# Antibody variants against a DUF465 domain-containing protein

The target was a DUF465 domain-containing protein from Gammaproteobacteria.

Target sequence: MSTAAAALNINPLFLRHDLMIELGRLDMVIEDARSRQQTPQNELVVQLETRRARINEALSRLPA

Starting antibody Fv, numbered sequentially along each chain: VH: EVQLVQSGAEVKKPGSSVKVSCKASGYTLKNYYTSWVRQAPGQGLEWMGVINPLIRVINYAQKFQGRVTITADESTSTAYMELSSLRSEDTAVYYCARARRLFSLDLAYWGQGTLVTVSS VL: NFMLTQPHSVSESPGKTVTISCTRSSGSIGSDSVQWYQQRPGSAPTTVIYEDNKRPSGVPDRFSGSIDSSSNSASLTISGLKTEDEADYYCQSADLIKIVVVFGGGTKLTVL

Modelled complex:
Amino acid sequence: MSTAAAALNINPLFLRHDLMIELGRLDMVIEDARSRQQTPQNELVVQLETRRARINEALSRLPA
Amino acid sequence: EVQLVQSGAEVKKPGSSVKVSCKASGYTLKNYYTSWVRQAPGQGLEWMGVINPLIRVINYAQKFQGRVTITADESTSTAYMELSSLRSEDTAVYYCARARRLFSLDLAYWGQGTLVTVSS
Amino acid sequence: NFMLTQPHSVSESPGKTVTISCTRSSGSIGSDSVQWYQQRPGSAPTTVIYEDNKRPSGVPDRFSGSIDSSSNSASLTISGLKTEDEADYYCQSADLIKIVVVFGGGTKLTVL
Repeated sequence: MSTAAAALNINPLFLRHDLMIELGRLDMVIEDARSRQQTPQNELVVQLETRRARINEALSRLPA
Repeated sequence: EVQLVQSGAEVKKPGSSVKVSCKASGYTLKNYYTSWVRQAPGQGLEWMGVINPLIRVINYAQKFQGRVTITADESTSTAYMELSSLRSEDTAVYYCARARRLFSLDLAYWGQGTLVTVSS
Repeated sequence: NFMLTQPHSVSESPGKTVTISCTRSSGSIGSDSVQWYQQRPGSAPTTVIYEDNKRPSGVPDRFSGSIDSSSNSASLTISGLKTEDEADYYCQSADLIKIVVVFGGGTKLTVL
């Protein structure tokens, strides 16, 4: 991988993009899990919501 | 260049623990899923667990739950797998592997493997 | 969790084509990407196919991957077989929701 490609791999814009895509995926998965008449407090939903919170935390630490 | 360099072979007695290290270079360790996989002699690949420090995910295969601990130290760019209460059937080559992309769960880059031999 | 089932062994002559199957026991094969690894004796596995049908740099185009939704399976196809292709081959997929990695049992390819 070239030096330019390596810099793009750690570029904050690409990391932000990937985090936002995963956040959107998690939102859809959480909504689907809730709509299946599962309790809002089941272990899987709680784990998914925690993961979403951690992704939001990572997003908030990225520069502008 | 992405590299994963593991600690050397170990000979252990039953009932003891082993901690294998996996030094990462060429990337930021915390950003990717790192899996641990073992392979007993003549057998297939067996996934043990995974860590992603960026989003603080640690998951273990059910078979190893309670005996395995996977950690990462970003300051030394090193991941660790510790397996306790060793038995002879834990004799295997242990691998660390990094995913290709930020949130993929494939094994794109592999360490060289660490032979752990458990014998009385 | 689901299982991935591969034939234990396959064999074929140099220059011929072989296909190794990987059948998923529950849930759709298309739910998560499928990888294929080649492992020669004494070595760590290396990727020959990722994301169902993509080849890493350096892997010859005679290696190809495909998905068949109707049989809920993935396939690795190796054409123009060479003796150096003799190895163990593993398919792998995952559950990105539960964060679980699943390997197939492995297939020993013999090139006669």

All structures and binding changes here were computed predictions, not experimental observations.

## The heavy-chain loops

The first trial, heavy-chain L102A in CDR-H3, was predicted to be advantageous. Leucine had rested against target L15, D18 and L19, whereas alanine touched only D18. Meanwhile, heavy-chain N31 and L54 picked up target L15, so removing the leucine may have let neighbouring loops settle onto that helix. This variant became the incumbent.

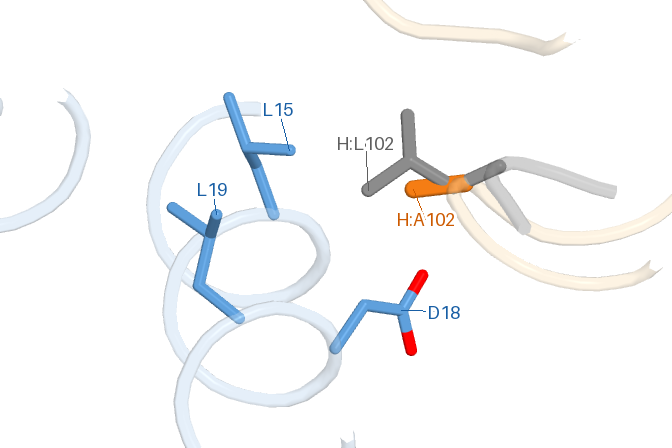
Heavy-chain L102A, with the old side chain in gray, the new one in orange, and target L15, D18 and L19 in blue. Only one of the repeated predictions is pictured each time, with dashes for its possible hydrogen bonds; some don't hold up in repeat predictions, and the text doesn't count them.

Next door, heavy-chain R101Y was predicted to be severely damaging. Arginine had no steady partner at this stage, tyrosine only grazed target D18, and heavy-chain L54 lost target L15. Giving up a positive charge near the acidic D18 may have mattered, though the contacts hardly explained so large a drop.

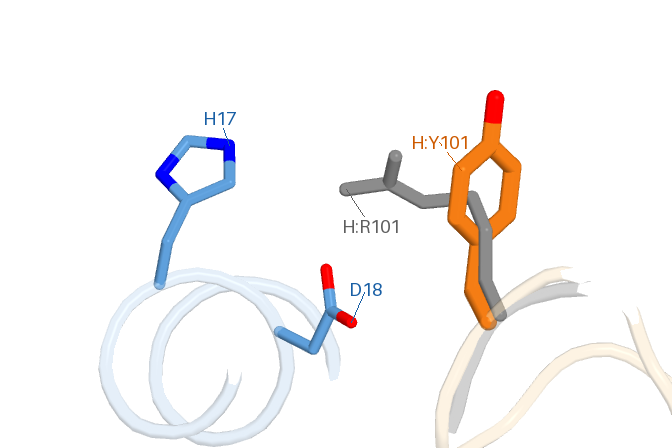
Heavy-chain R101Y beside target H17 and D18.

In CDR-H2, heavy-chain I55W also came out as severely damaging in the prediction. Isoleucine had nestled against target R54 and I55, but with tryptophan the complex could not be placed reliably. The indole may not have fitted, and the incumbent stood.

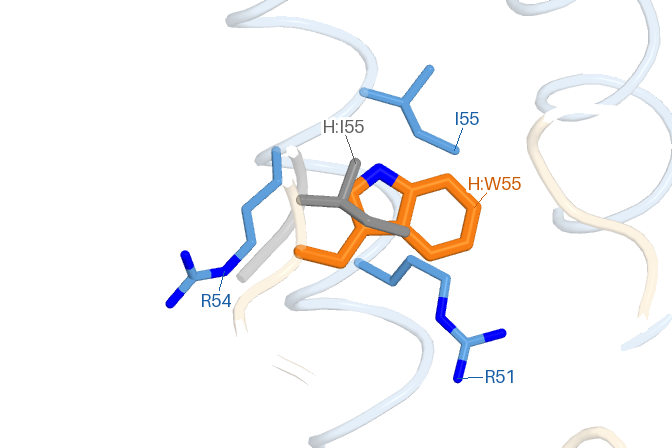
Heavy-chain I55W with target R51, R54 and I55.

## CDR-L3 and the target's arginines

Light-chain L96S was predicted to be advantageous. Leucine had leaned on target R25 and made a backbone hydrogen bond to target R51. Serine kept that bond and engaged R25 through both side-chain and backbone hydrogen bonds, suggesting that a small hydroxyl suited this arginine better than a hydrocarbon did. The incumbent now carried heavy-chain L102A + light-chain L96S.

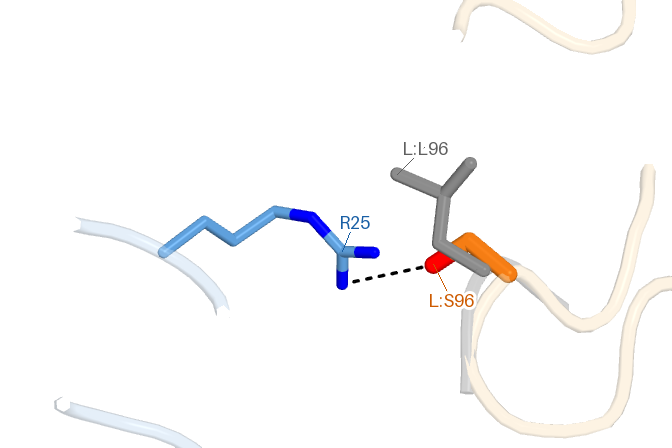
Light-chain L96S beside target R25.

The prediction for light-chain I97F was damaging. Isoleucine had covered a hydrophobic patch of target V29, L44 and L48. Phenylalanine kept the backbone hydrogen bond to target R51 but lost L48, perhaps because a flat ring followed the surface less closely. Also gone were the backbone bond from light-chain S96 to target R25 and a salt bridge that the incumbent had by then formed between heavy-chain R101 and target D18.

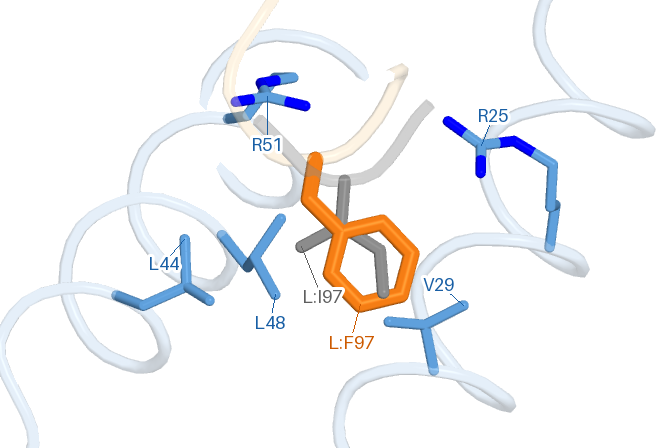
Light-chain I97F among target R25, V29, L44, L48 and R51.

Light-chain I99L was predicted to be tolerated, leaving the incumbent in place. Either isomer lay against target R51, so the exact branching seemed unimportant. The heavy-chain R101 salt bridge disappeared here too, which cautioned against blaming any setback on that loss alone.

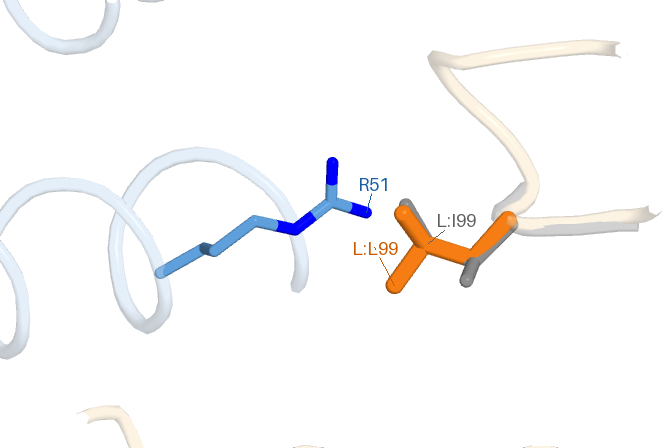
Light-chain I99L against target R51.

## Contacts in CDR-H2 and CDR-L3

Heavy-chain L54N was predicted to be damaging. Where leucine had packed against target A58, asparagine scarcely reached it, and the heavy-chain R101 salt bridge was lost. A polar amide was probably a poor partner for alanine's methyl group.

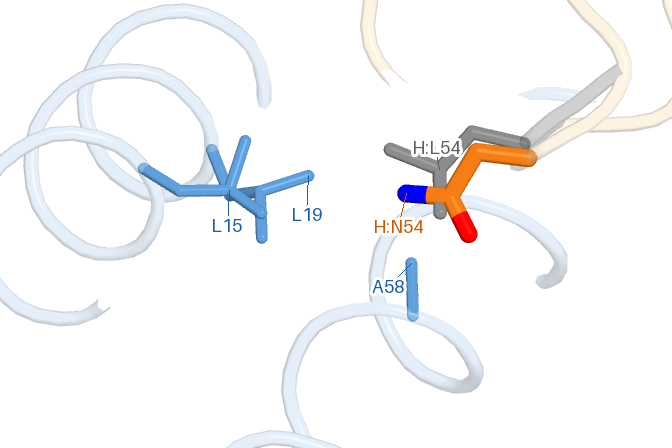
Heavy-chain L54N near target L15, L19 and A58.

The next trial, light-chain S96T, was predicted to be tolerated, with no clear gain. Threonine reproduced serine's hydrogen bonds to target R25 and R51, consistent with the hydroxyl mattering and the added methyl doing little. The incumbent kept serine.

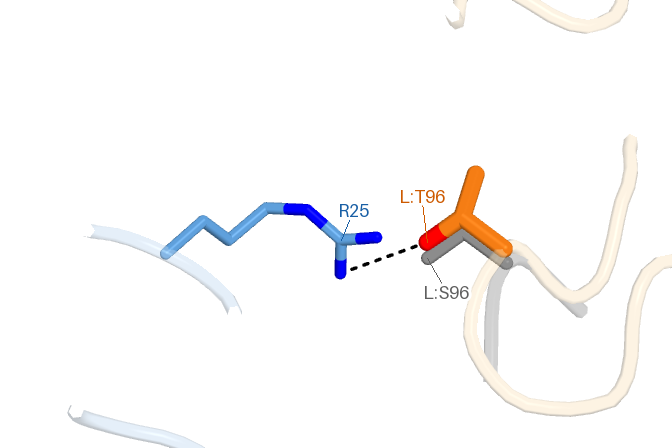
Light-chain S96T beside target R25.

Heavy-chain I55T was computed to be highly damaging. Threonine retained isoleucine's backbone hydrogen bond to target R54 and its contact with target I55, but no longer packed against R54. Heavy-chain V57 gained target R51, while the heavy-chain R101 salt bridge went. Branching alone apparently could not replace isoleucine's larger nonpolar surface.

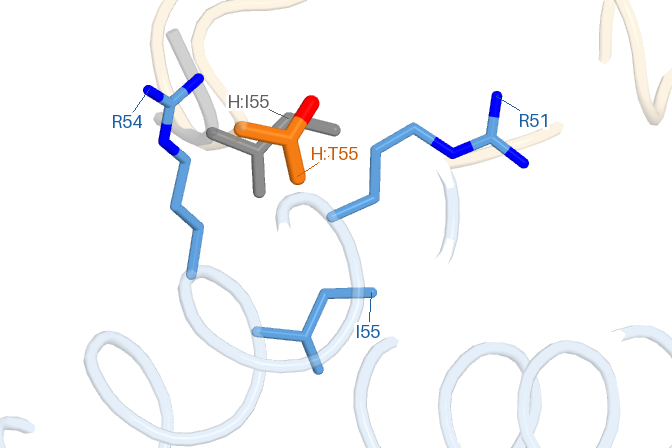
Heavy-chain I55T with target R51, R54 and I55.

## Around target D18 and the hydrophobic patches

Heavy-chain A102R was predicted to be tolerated. Alanine had touched only target D18, while arginine also reached target L15 and formed a salt bridge with D18. Heavy-chain V57 gained target R51, but heavy-chain R101 lost its own bridge and heavy-chain I55 lost its packing on target R54. The exchange looked roughly even, and it showed that this position did not strictly require a small residue. Alanine stayed.

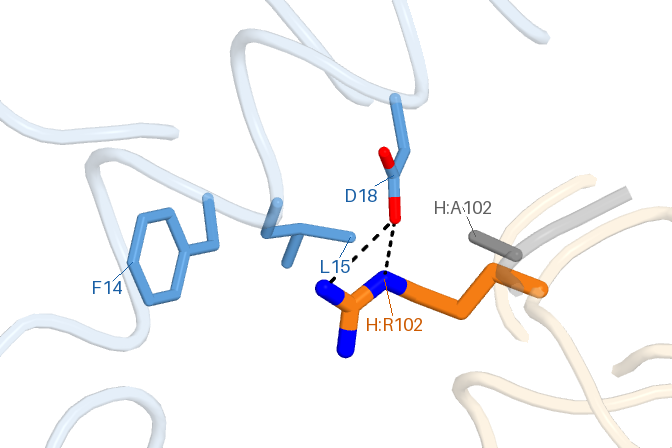
Heavy-chain A102R near target F14, L15 and D18.

For heavy-chain L54I, the predicted effect was damaging. Both isomers touched target A58, so the contacts did not explain the difference. Moving the branch closer to the backbone may have made the fit less comfortable.

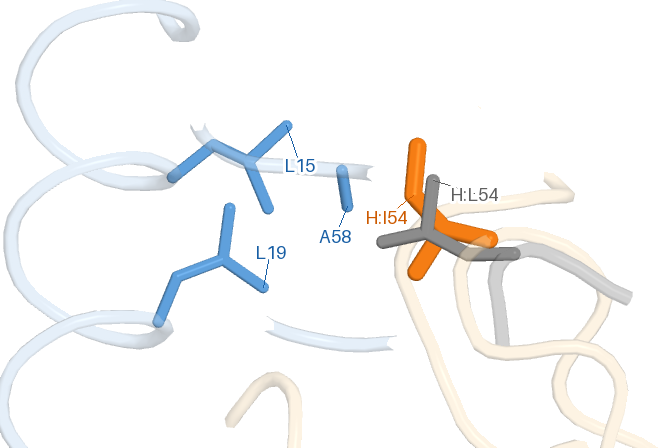
Heavy-chain L54I near target L15, L19 and A58.

Light-chain I97Y was likewise predicted to be damaging. Tyrosine kept target V29 and the backbone bond to target R51, and added a hydrogen bond to target D32. However, it gave up target L44 and L48, and light-chain S96 lost its backbone bond to target R25. As with phenylalanine, a ring seemed to cover this patch poorly, and the new polar contact did not compensate.

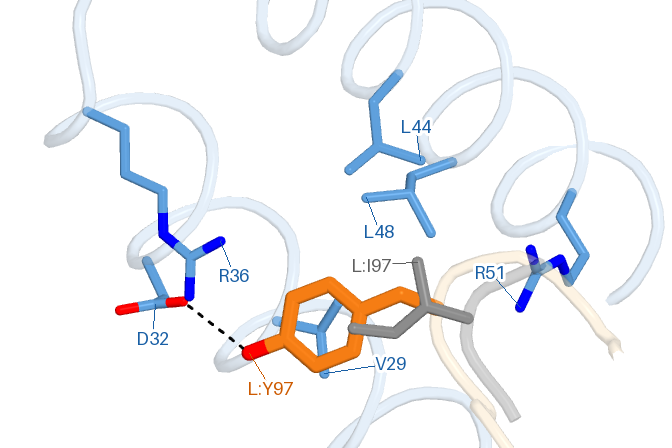
Light-chain I97Y among target V29, D32, R36, L44, L48 and R51.

## Around target E22 and R25

Heavy-chain F103W was predicted to be severely damaging. Phenylalanine had contacted target D18, L19, E22 and I55. Tryptophan kept D18 and E22 but exchanged L19 and I55 for target I21, and the heavy-chain R101 salt bridge was lost. The larger ring system may have been hard to accommodate along this helix.

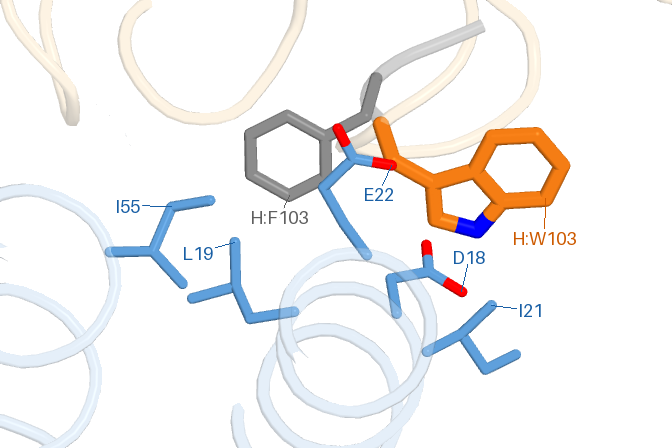
Heavy-chain F103W among target D18, L19, I21, E22 and I55.

Light-chain S96E came out as damaging in the prediction. Serine's hydrogen bonds to target R25 and R51 gave way to glancing contacts, and the heavy-chain R101 bridge again disappeared. Despite its complementary charge, glutamate formed no salt bridge with either arginine, suggesting that short hydrogen-bonding reach mattered more here than charge.

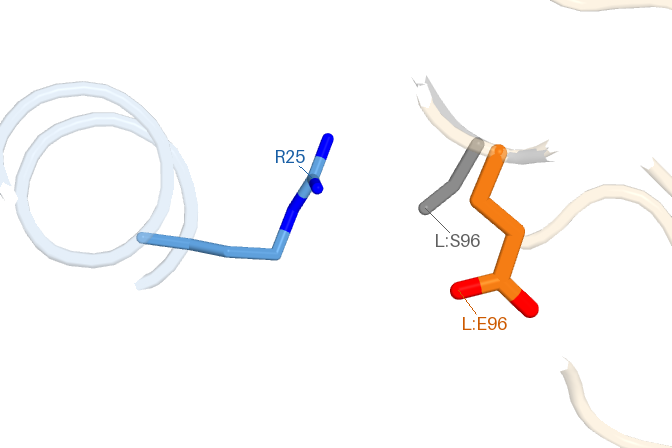
Light-chain S96E beside target R25.

## The heavy chain across the target's helices

Heavy-chain I55Y was predicted to be highly damaging. Tyrosine kept target I55, reached target E22, L26 and R51, and hydrogen-bonded to E22, but it abandoned isoleucine's hold on target R54. The backbone bonds from heavy-chain R56 to target R54 and from light-chain S96 to target R25 also went, along with the heavy-chain R101 bridge. The ring seemed to win its contacts by disturbing the wider interface.

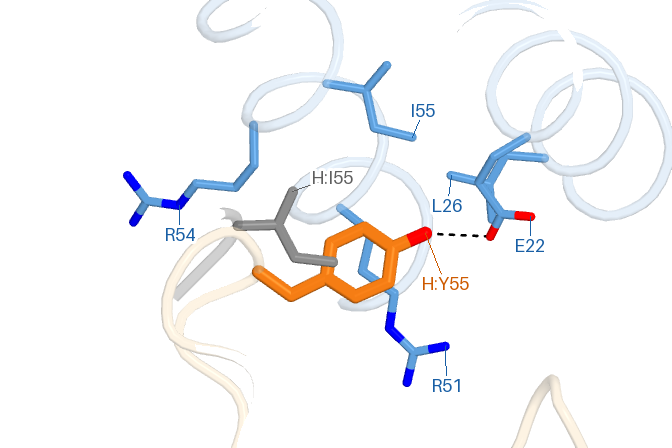
Heavy-chain I55Y among target E22, L26, R51, R54 and I55.

The neighbouring mutation, heavy-chain L54Y, was also computed to be severely damaging. Tyrosine kept leucine's contact with target A58, added target L15, hydrogen-bonded to the backbone of A58 and made a backbone hydrogen bond to target R61. Yet heavy-chain I55 no longer packed against target R54, so the extra bulk may have displaced its neighbour.

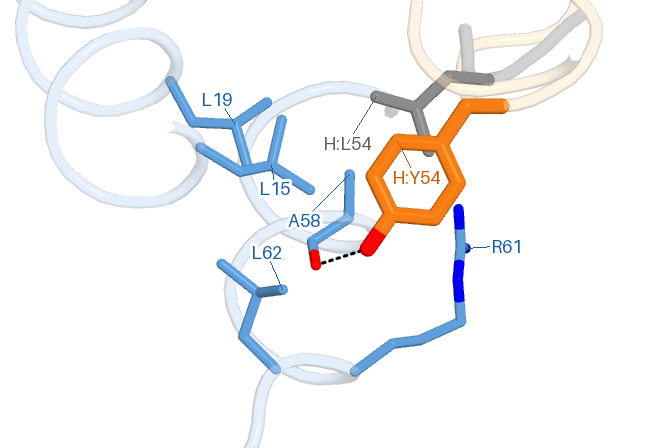
Heavy-chain L54Y among target L15, L19, A58, R61 and L62.

With heavy-chain I55H, the prediction was again severely damaging. Isoleucine had held target R54 and I55, whereas the histidine variant gave no trustworthy arrangement to inspect. A polar ring was plausibly a poor match for a site that favored aliphatic packing.

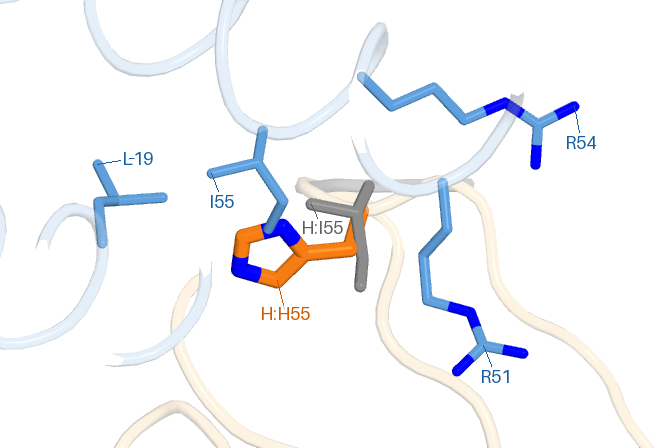
Heavy-chain I55H laid onto the incumbent's pose, with target L19, R51, R54 and I55.

Heavy-chain F103Y was predicted to be advantageous. Tyrosine kept target D18 and E22 and traded target L19 and I55 for I21, just as tryptophan had, so those contacts alone could not explain the gain. This time, however, heavy-chain L54 took up target L19, and heavy-chain R101 packed against D18 with its salt bridge intact. A single ring with a polar tip may have suited this partly acidic surface while leaving its neighbours room. The mutation joined the incumbent.

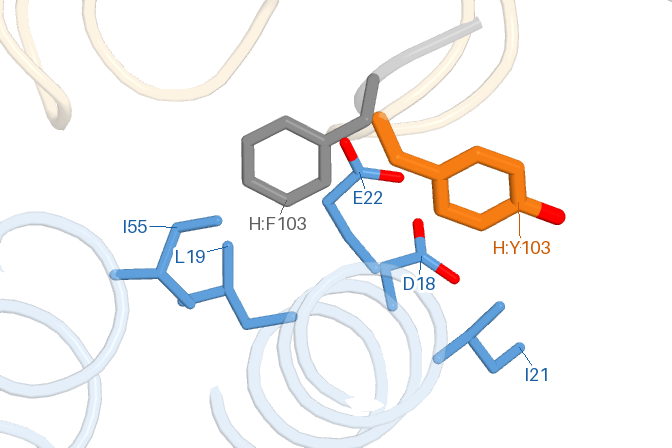
Heavy-chain F103Y among target D18, L19, I21, E22 and I55.

## The whole interface

The best design overall was heavy-chain L102A + F103Y with light-chain L96S. It was predicted to be far better than the start, and its interface was modelled with confidence.

Final sequence: VH: EVQLVQSGAEVKKPGSSVKVSCKASGYTLKNYYTSWVRQAPGQGLEWMGVINPLIRVINYAQKFQGRVTITADESTSTAYMELSSLRSEDTAVYYCARARRAYSLDLAYWGQGTLVTVSS VL: NFMLTQPHSVSESPGKTVTISCTRSSGSIGSDSVQWYQQRPGSAPTTVIYEDNKRPSGVPDRFSGSIDSSSNSASLTISGLKTEDEADYYCQSADSIKIVVVFGGGTKLTVL

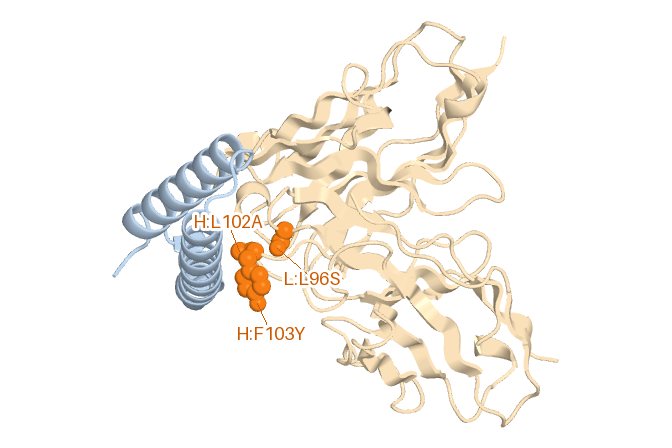
The final complex, with the target in pale blue, the binder in pale orange and the side chains that differ from the start as orange spheres.

So what did this target want? In CDR-H2, the predictions favored precisely shaped aliphatic residues: heavy-chain L54 against target L15, L19 and A58, and heavy-chain I55 against target R54 and I55. Beside them, heavy-chain R56 formed a salt bridge with target E57, although it was never varied.

Around target D18, they favored arginine at heavy-chain 101, alanine or arginine over leucine at 102, and tyrosine at 103. On the light chain, they favored serine or threonine at 96 for target R25, isoleucine at 97 for target V29, L44 and L48, and either isoleucine or leucine at 99 against target R51.

The predictions argued against rings at heavy-chain 54 and 55 or light-chain 97, and against polar replacements for those aliphatic residues. They also disfavored isoleucine at heavy-chain 54, tyrosine at heavy-chain 101, tryptophan at heavy-chain 103 and glutamate at light-chain 96. Overall, they favored side chains that fitted alongside their neighbours over those that made new contacts at their neighbours' expense.